Tuning a helical minibinder against the ribonuclease P protein

A phenylalanine lies exposed on a strand of this target, in a small hydrophobic patch with many lysines and arginines around it. The target is the protein component of ribonuclease P from Eubacteriales, and the binder is a helical miniprotein of 67 residues. All structures and binding changes here are computed predictions, with no measurement to confirm them.

Target sequence: MQKKYLIKKNSDYRKVYNKGISLSNRYTVIFVYKNNLNLKRLGFSVSKKIGKAVRRNFVRRRMKEICRLNKDWFLNGYDYIFIARKGIDEISYKALKNGMEKLAYRISKHITRET

Starting binder: DEDEDDEDERPLRAGAQRGLREARRYVRLRRRRGLSRDEREQFRAMRAVAAERYDPEEIERVYREAA

Co-folded model of the target and the binder:
Amino acid sequence: MQKKYLIKKNSDYRKVYNKGISLSNRYTVIFVYKNNLNLKRLGFSVSKKIGKAVRRNFVRRRMKEICRLNKDWFLNGYDYIFIARKGIDEISYKALKNGMEKLAYRISKHITRET
Amino acid sequence: DEDEDDEDERPLRAGAQRGLREARRYVRLRRRRGLSRDEREQFRAMRAVAAERYDPEEIERVYREAA
Repeated sequence: MQKKYLIKKNSDYRKVYNKGISLSNRYTVIFVYKNNLNLKRLGFSVSKKIGKAVRRNFVRRRMKEICRLNKDWFLNGYDYIFIARKGIDEISYKALKNGMEKLAYRISKHITRET
Repeated sequence: DEDEDDEDERPLRAGAQRGLREARRYVRLRRRRGLSRDEREQFRAMRAVAAERYDPEEIERVYREAA
């Protein structure tokens, strides 16, 4: 994924967590907060509770690839963070993609209702 | 890549700490008046983030104390 679509600064991650709206499903949590940029940005978090490094890298890369191929799920002007939940490494690519799509759609409706 | 690994690990500590703080707020709000559907979803999400750093026993203890 191109670096311009990634949240880079630790302070930007903290801003989204501290001020953003969040939703979850069984396997992921999503956060969203406005950014003052004319683009969409994505962040990913995979904790040690998911498993060993090989498993965490697998999960992280899969989520990044899903988002890279589906940028139209996300609104320009917003930072989105996905957080992996326990069990995410045991589901299919299709199940993960469908879940992330639903969360991205739902959370985008949340932020447009509150503006 | 070291920067990429840092990106994957950075949000965990801060997000988990925020998740625990916000979940305390939702526990108190639930007791006072109940939660709307959207608030229940956010509460579930905040608890899920806290679980990425804290053991279930620690989380339940904090929530019980907030109630």

That phenylalanine is the target's Phe31, covered by Met46 and Val49 from the binder's second helix. Every mutation below is in the binder, and each variant is built on and compared with the current lead, initially the starting design.

1. R18M and E52Q come together. In helix 1, Arg18 hydrogen-bonds to the backbone of target Tyr17 and rests against Asn18; in helix 2, Glu52 hydrogen-bonds to target Ser47. Predicted affinity falls sharply. The variant has no reliable modelled pose, and this comparison cannot separate the two mutations.

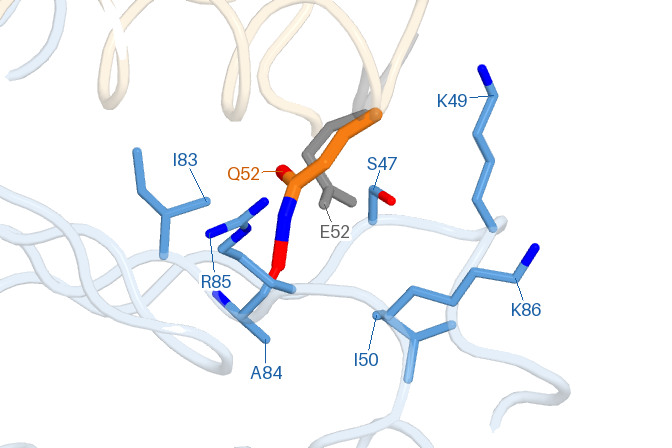
E52Q, with the old side chain gray, the new one orange, and target residues including Ser47 and Arg85 blue. The close-ups each come from a single predicted structure, whose polar contacts are dashed; the discussion ignores those that don't recur across predictions.

2. E52K reverses the charge of the glutamate that bonds to target Ser47. The variant ranks far lower. Its placement is uncertain, but repulsion from the target's nearby Lys49, Arg85 and Lys86 is a plausible cause.

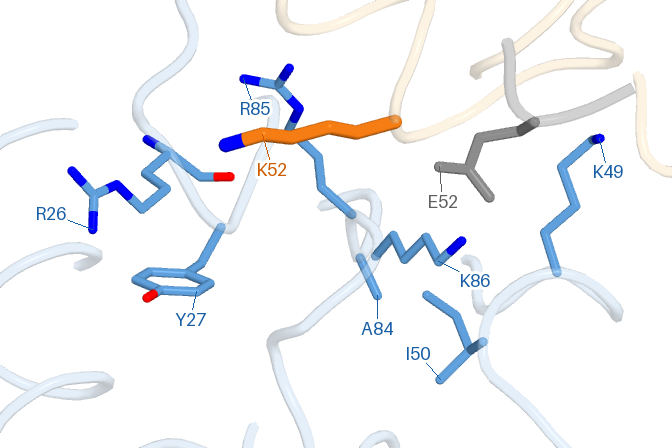
E52K laid onto the earlier design's pose, near target Lys49, Arg85 and Lys86.

3. E41S shortens a helix 2 glutamate that leans on target Leu23 and forms a salt bridge with Arg106. Computed binding goes down. No dependable pose emerges, though serine lacks the charge and probably the reach for those contacts.

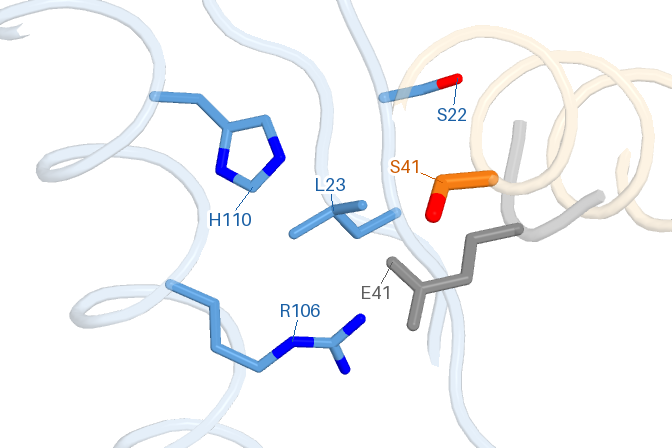
E41S with target Leu23, Arg106 and His110.

4. P11L replaces a helix 1 proline lying against target Tyr13 and Tyr17. This variant is predicted to bind more tightly and becomes the current lead. Leu11 contacts target Asn10 and Tyr13. It may fill the space better, and it also restores the backbone amide hydrogen that proline lacks, which could steady the helix.

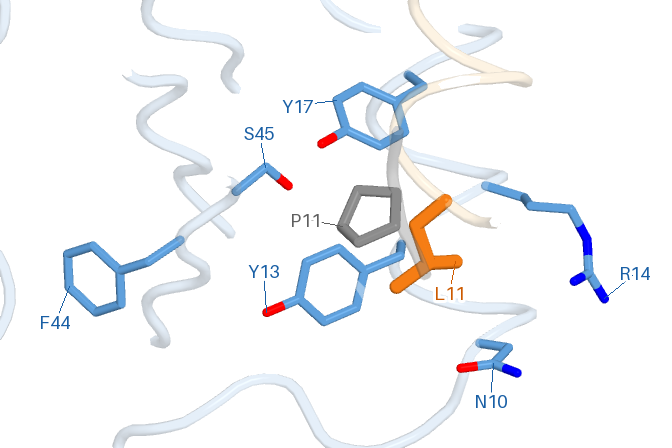
P11L with target Asn10, Tyr13, Arg14 and Tyr17.

5. L12R puts a charge on helix 1 where leucine touches target Ser47 and Ile83. Predicted affinity falls steeply. Arg12 hydrogen-bonds to target Ser45 and the Val46 backbone, but no longer meets Ile83. The new bonds probably cannot repay the cost of partly burying a positive charge against a basic protein.

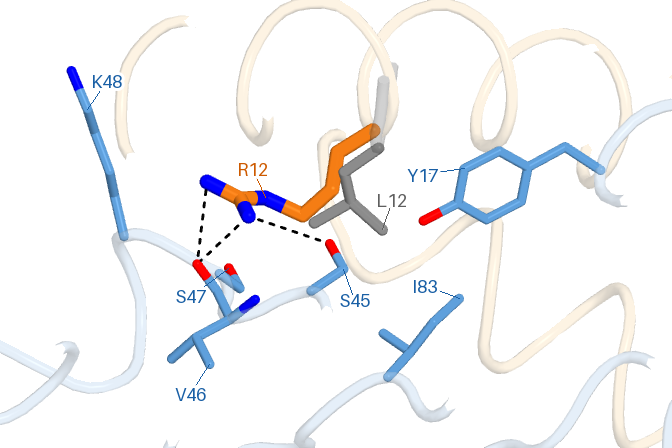
L12R with target Ser45, Val46, Ser47 and Ile83.

6. E52A removes the carboxylate that bonds to target Ser47. The ranking is about the same, so the current lead keeps Glu52. Ala52 bonds to that serine through its own backbone, which suggests the acidic side chain is dispensable.

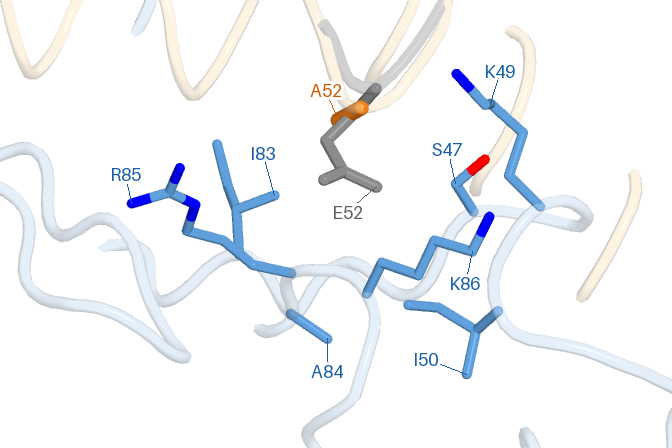
E52A with target Ser47, Ile83 and Arg85.

7. A45E enlarges a helix 2 alanine that sits against target Ser22 and Leu23. Computed binding goes down a long way, and the complex cannot be modelled with confidence. The helix likely passes too close to the target strand to admit glutamate.

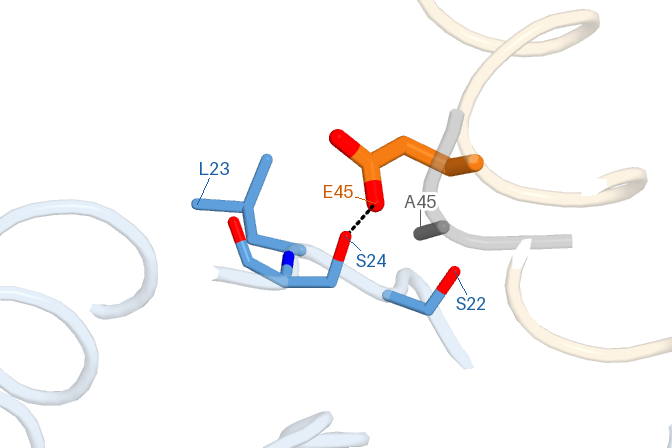
A45E with target Ser22, Leu23 and Ser24.

8. D5Q and R18D both alter helix 1. Asp5 pairs with target Arg56 and Arg60, while the binder's Arg18 bonds to the target backbone at Tyr17 and Gly20 and touches Asn18. The variant is predicted to bind far more weakly. With no trustworthy pose, the loss of either set of contacts, or both, could be responsible.

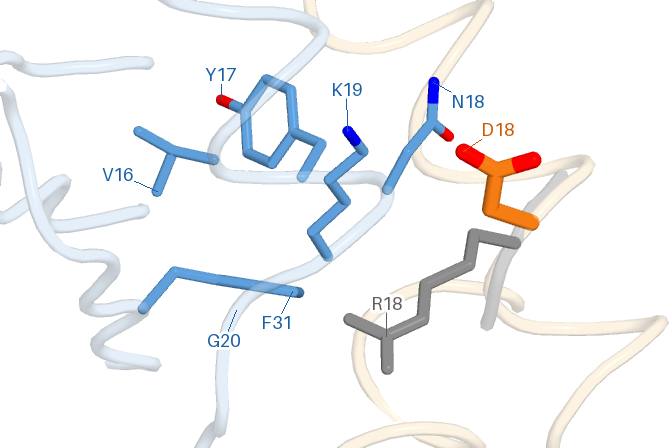
R18D laid onto the earlier design's pose, near target Tyr17, Asn18 and Gly20.

9. R53I replaces a helix 2 arginine that only grazes target Lys49. Predicted affinity rises, making this the current lead. Ile53 has just as little contact, but the binder's Asp55 gains a salt bridge to that lysine, and Glu52 gains bonds to target Ser47 and Lys86. The binder's Glu4 loses target Arg60. Removing a positive charge beside a lysine may be what helps.

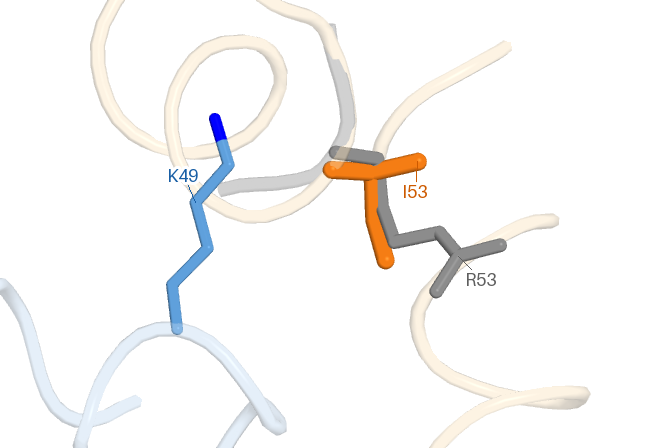
R53I beside target Lys49.

10. E52Q, now alone, neutralizes a glutamate that contacts target Ser47, Arg85 and Lys86. Computed binding hardly moves, and the mutation is not kept. Gln52 retains the backbone bond to target Ser47 and touches Ile83. This points to R18M as the likelier problem in variant 1, although the backgrounds differ.

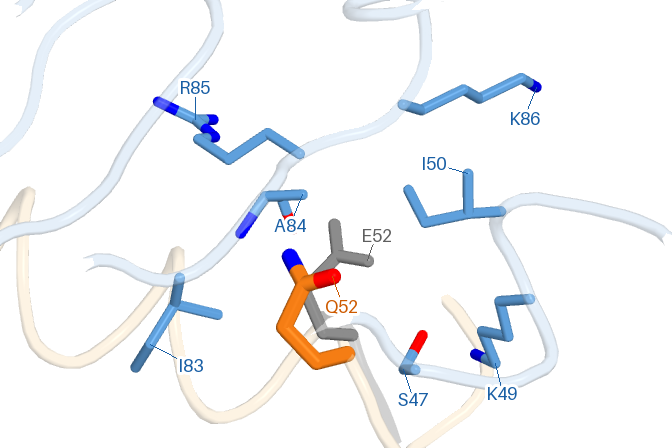
E52Q with target Ser47, Ile83, Arg85 and Lys86.

11. E52H puts a ring in place of the same glutamate, between target Ser47 and Arg85. The result ranks far below the current lead. His52 touches target Ile83 and bonds to the Ala84 backbone, but loses Ser47 entirely. Since alanine and glutamine both keep a backbone bond to that serine, the rigid ring may be displacing the helix end.

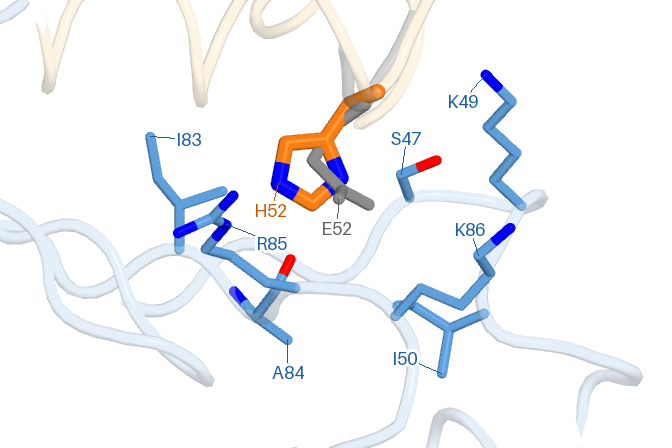
E52H with target Ser47, Ile83 and Ala84.

12. I53Y places an aromatic side chain where isoleucine brushes target Lys49. Predicted affinity falls. Tyr53 also makes little contact, so nothing local explains the drop. Farther off, the binder's Asp6 and Glu9 lose target Lys48, hinting at a shifted pose.

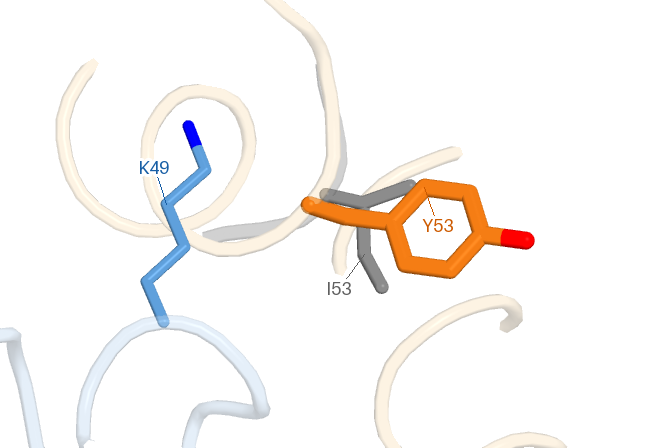
I53Y beside target Lys49.

13. D6E lengthens a helix 1 aspartate that pairs with target Lys48. The variant ranks about level with the current lead, which stays. Glu6 makes the same salt bridge, so either acid seems to serve.

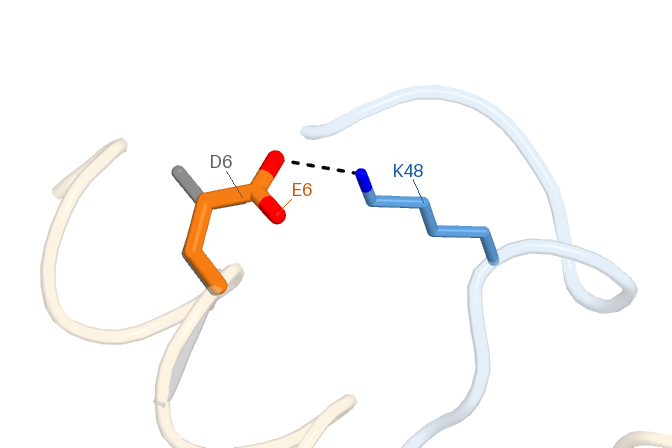
D6E beside target Lys48.

14. E52A returns alongside V62A. Glu52 contacts target Ser47, Arg85 and Lys86, whereas Val62, in binder helix 3, has no lasting target contact. Computed binding goes up, and both mutations enter the current lead. Ala52 keeps the backbone bond to target Ser47, and Ala62 stays off the interface. Elsewhere, the binder's Leu12 gains target Ser45, while its Glu41 and Gln42 lose some contacts. E52A alone is neutral on an earlier lead and V62A is not isolated, so the source of the gain is unclear.

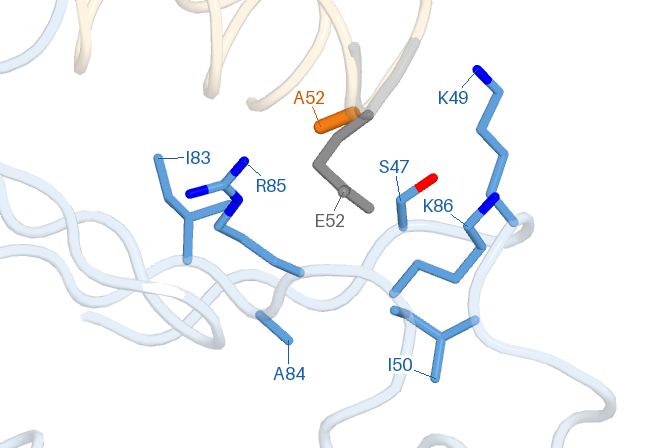
E52A with target Ser47, Arg85 and Lys86.

15. D55N neutralizes the loop aspartate that pairs with target Lys49. Predicted affinity is essentially unchanged, and Asp55 stays. Asn55 only skims the lysine, suggesting that the salt bridge adds little, as is common for exposed ion pairs.

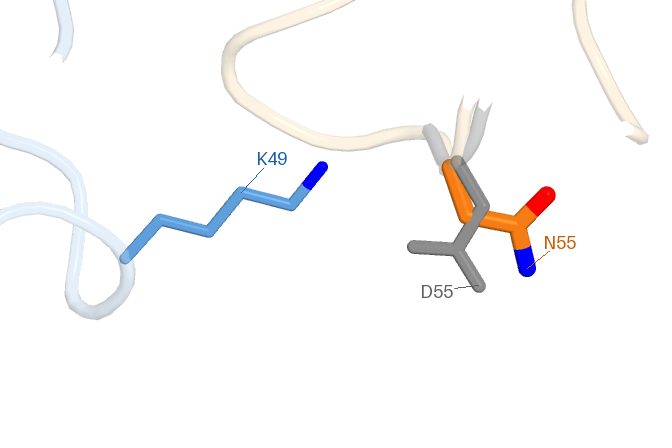
D55N beside target Lys49.

16. L11I changes the branching of the leucine that rests on target Asn10, Tyr13 and Arg14. The two designs rank about equally, and leucine is retained. Ile11 keeps target Asn10 and Tyr13 but not Arg14, so that contact appears expendable.

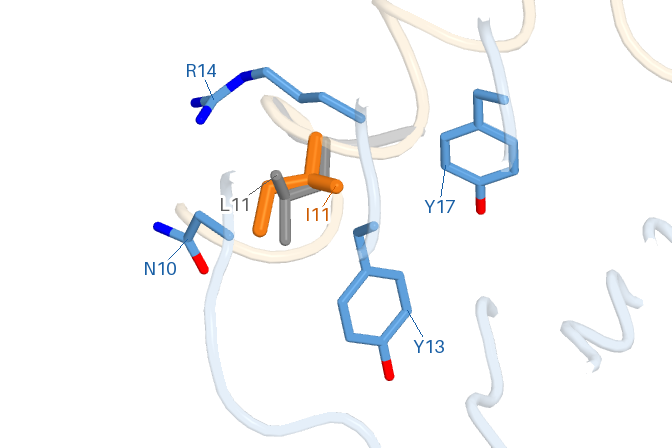
L11I with target Asn10, Tyr13 and Arg14.

17. A48H and I53W add bulk to helix 2, where Ala48 lies against target Arg85 and Ile53 lightly touches target Ser47 and Lys49. The variant is predicted to bind much more weakly. His48 hydrogen-bonds to target Ser24 and Arg85, Trp53 makes scant contact, and the binder's Asp55 loses its salt bridge. Crowding is possible, but neither mutation can be singled out.

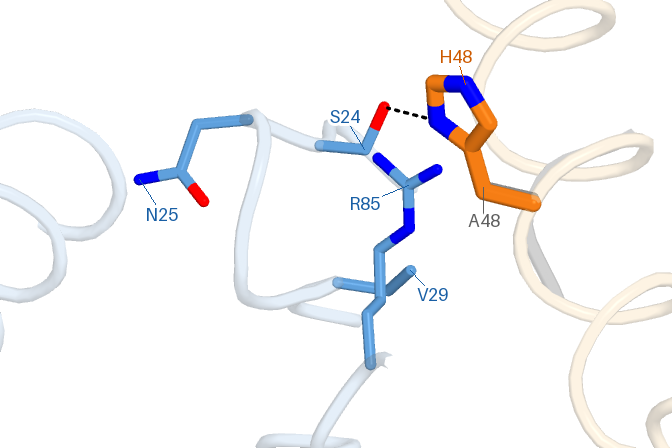
A48H with target Ser24 and Arg85.

The best design carries P11L, E52A, R53I and V62A. It ranks far higher than the start, and its interface is modelled with confidence.

Final binder: DEDEDDEDERLLRAGAQRGLREARRYVRLRRRRGLSRDEREQFRAMRAVAAAIYDPEEIERAYREAA

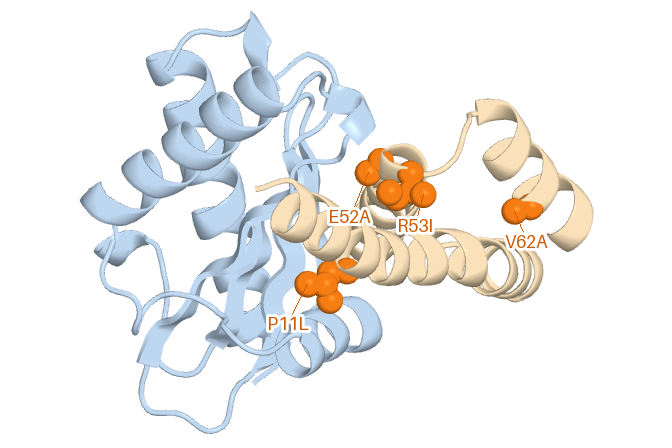
The final complex, with the target pale blue, the binder pale orange, and side chains that differ from the start as orange spheres.

Against this target, the predictions favor a close-fitting hydrophobic center with acidic edges. The binder's Met46 and Val49 cover target Phe31, though neither is varied here. Binder position 11 suits leucine or isoleucine against target Tyr13, position 12 prefers leucine to arginine, and position 45 prefers alanine to glutamate.

Around that center, the binder's Asp5, Asp6, Asp8, Asp38 and Glu41 pair with basic target residues. Glu41, opposite target Arg106, is worth keeping, while the charge on binder Asp55 seems optional. The binder's Arg18 looks like a useful positive residue because it bonds to the target backbone, although that evidence comes only from paired mutations.

At the end of helix 2, the predictions accept alanine, glutamate or glutamine at position 52, each able to bond to target Ser47, and favor isoleucine over arginine or tyrosine at 53. They argue against lysine or histidine at 52, and against adding rings at 48 and 53 together, even where a larger side chain brings new hydrogen bonds.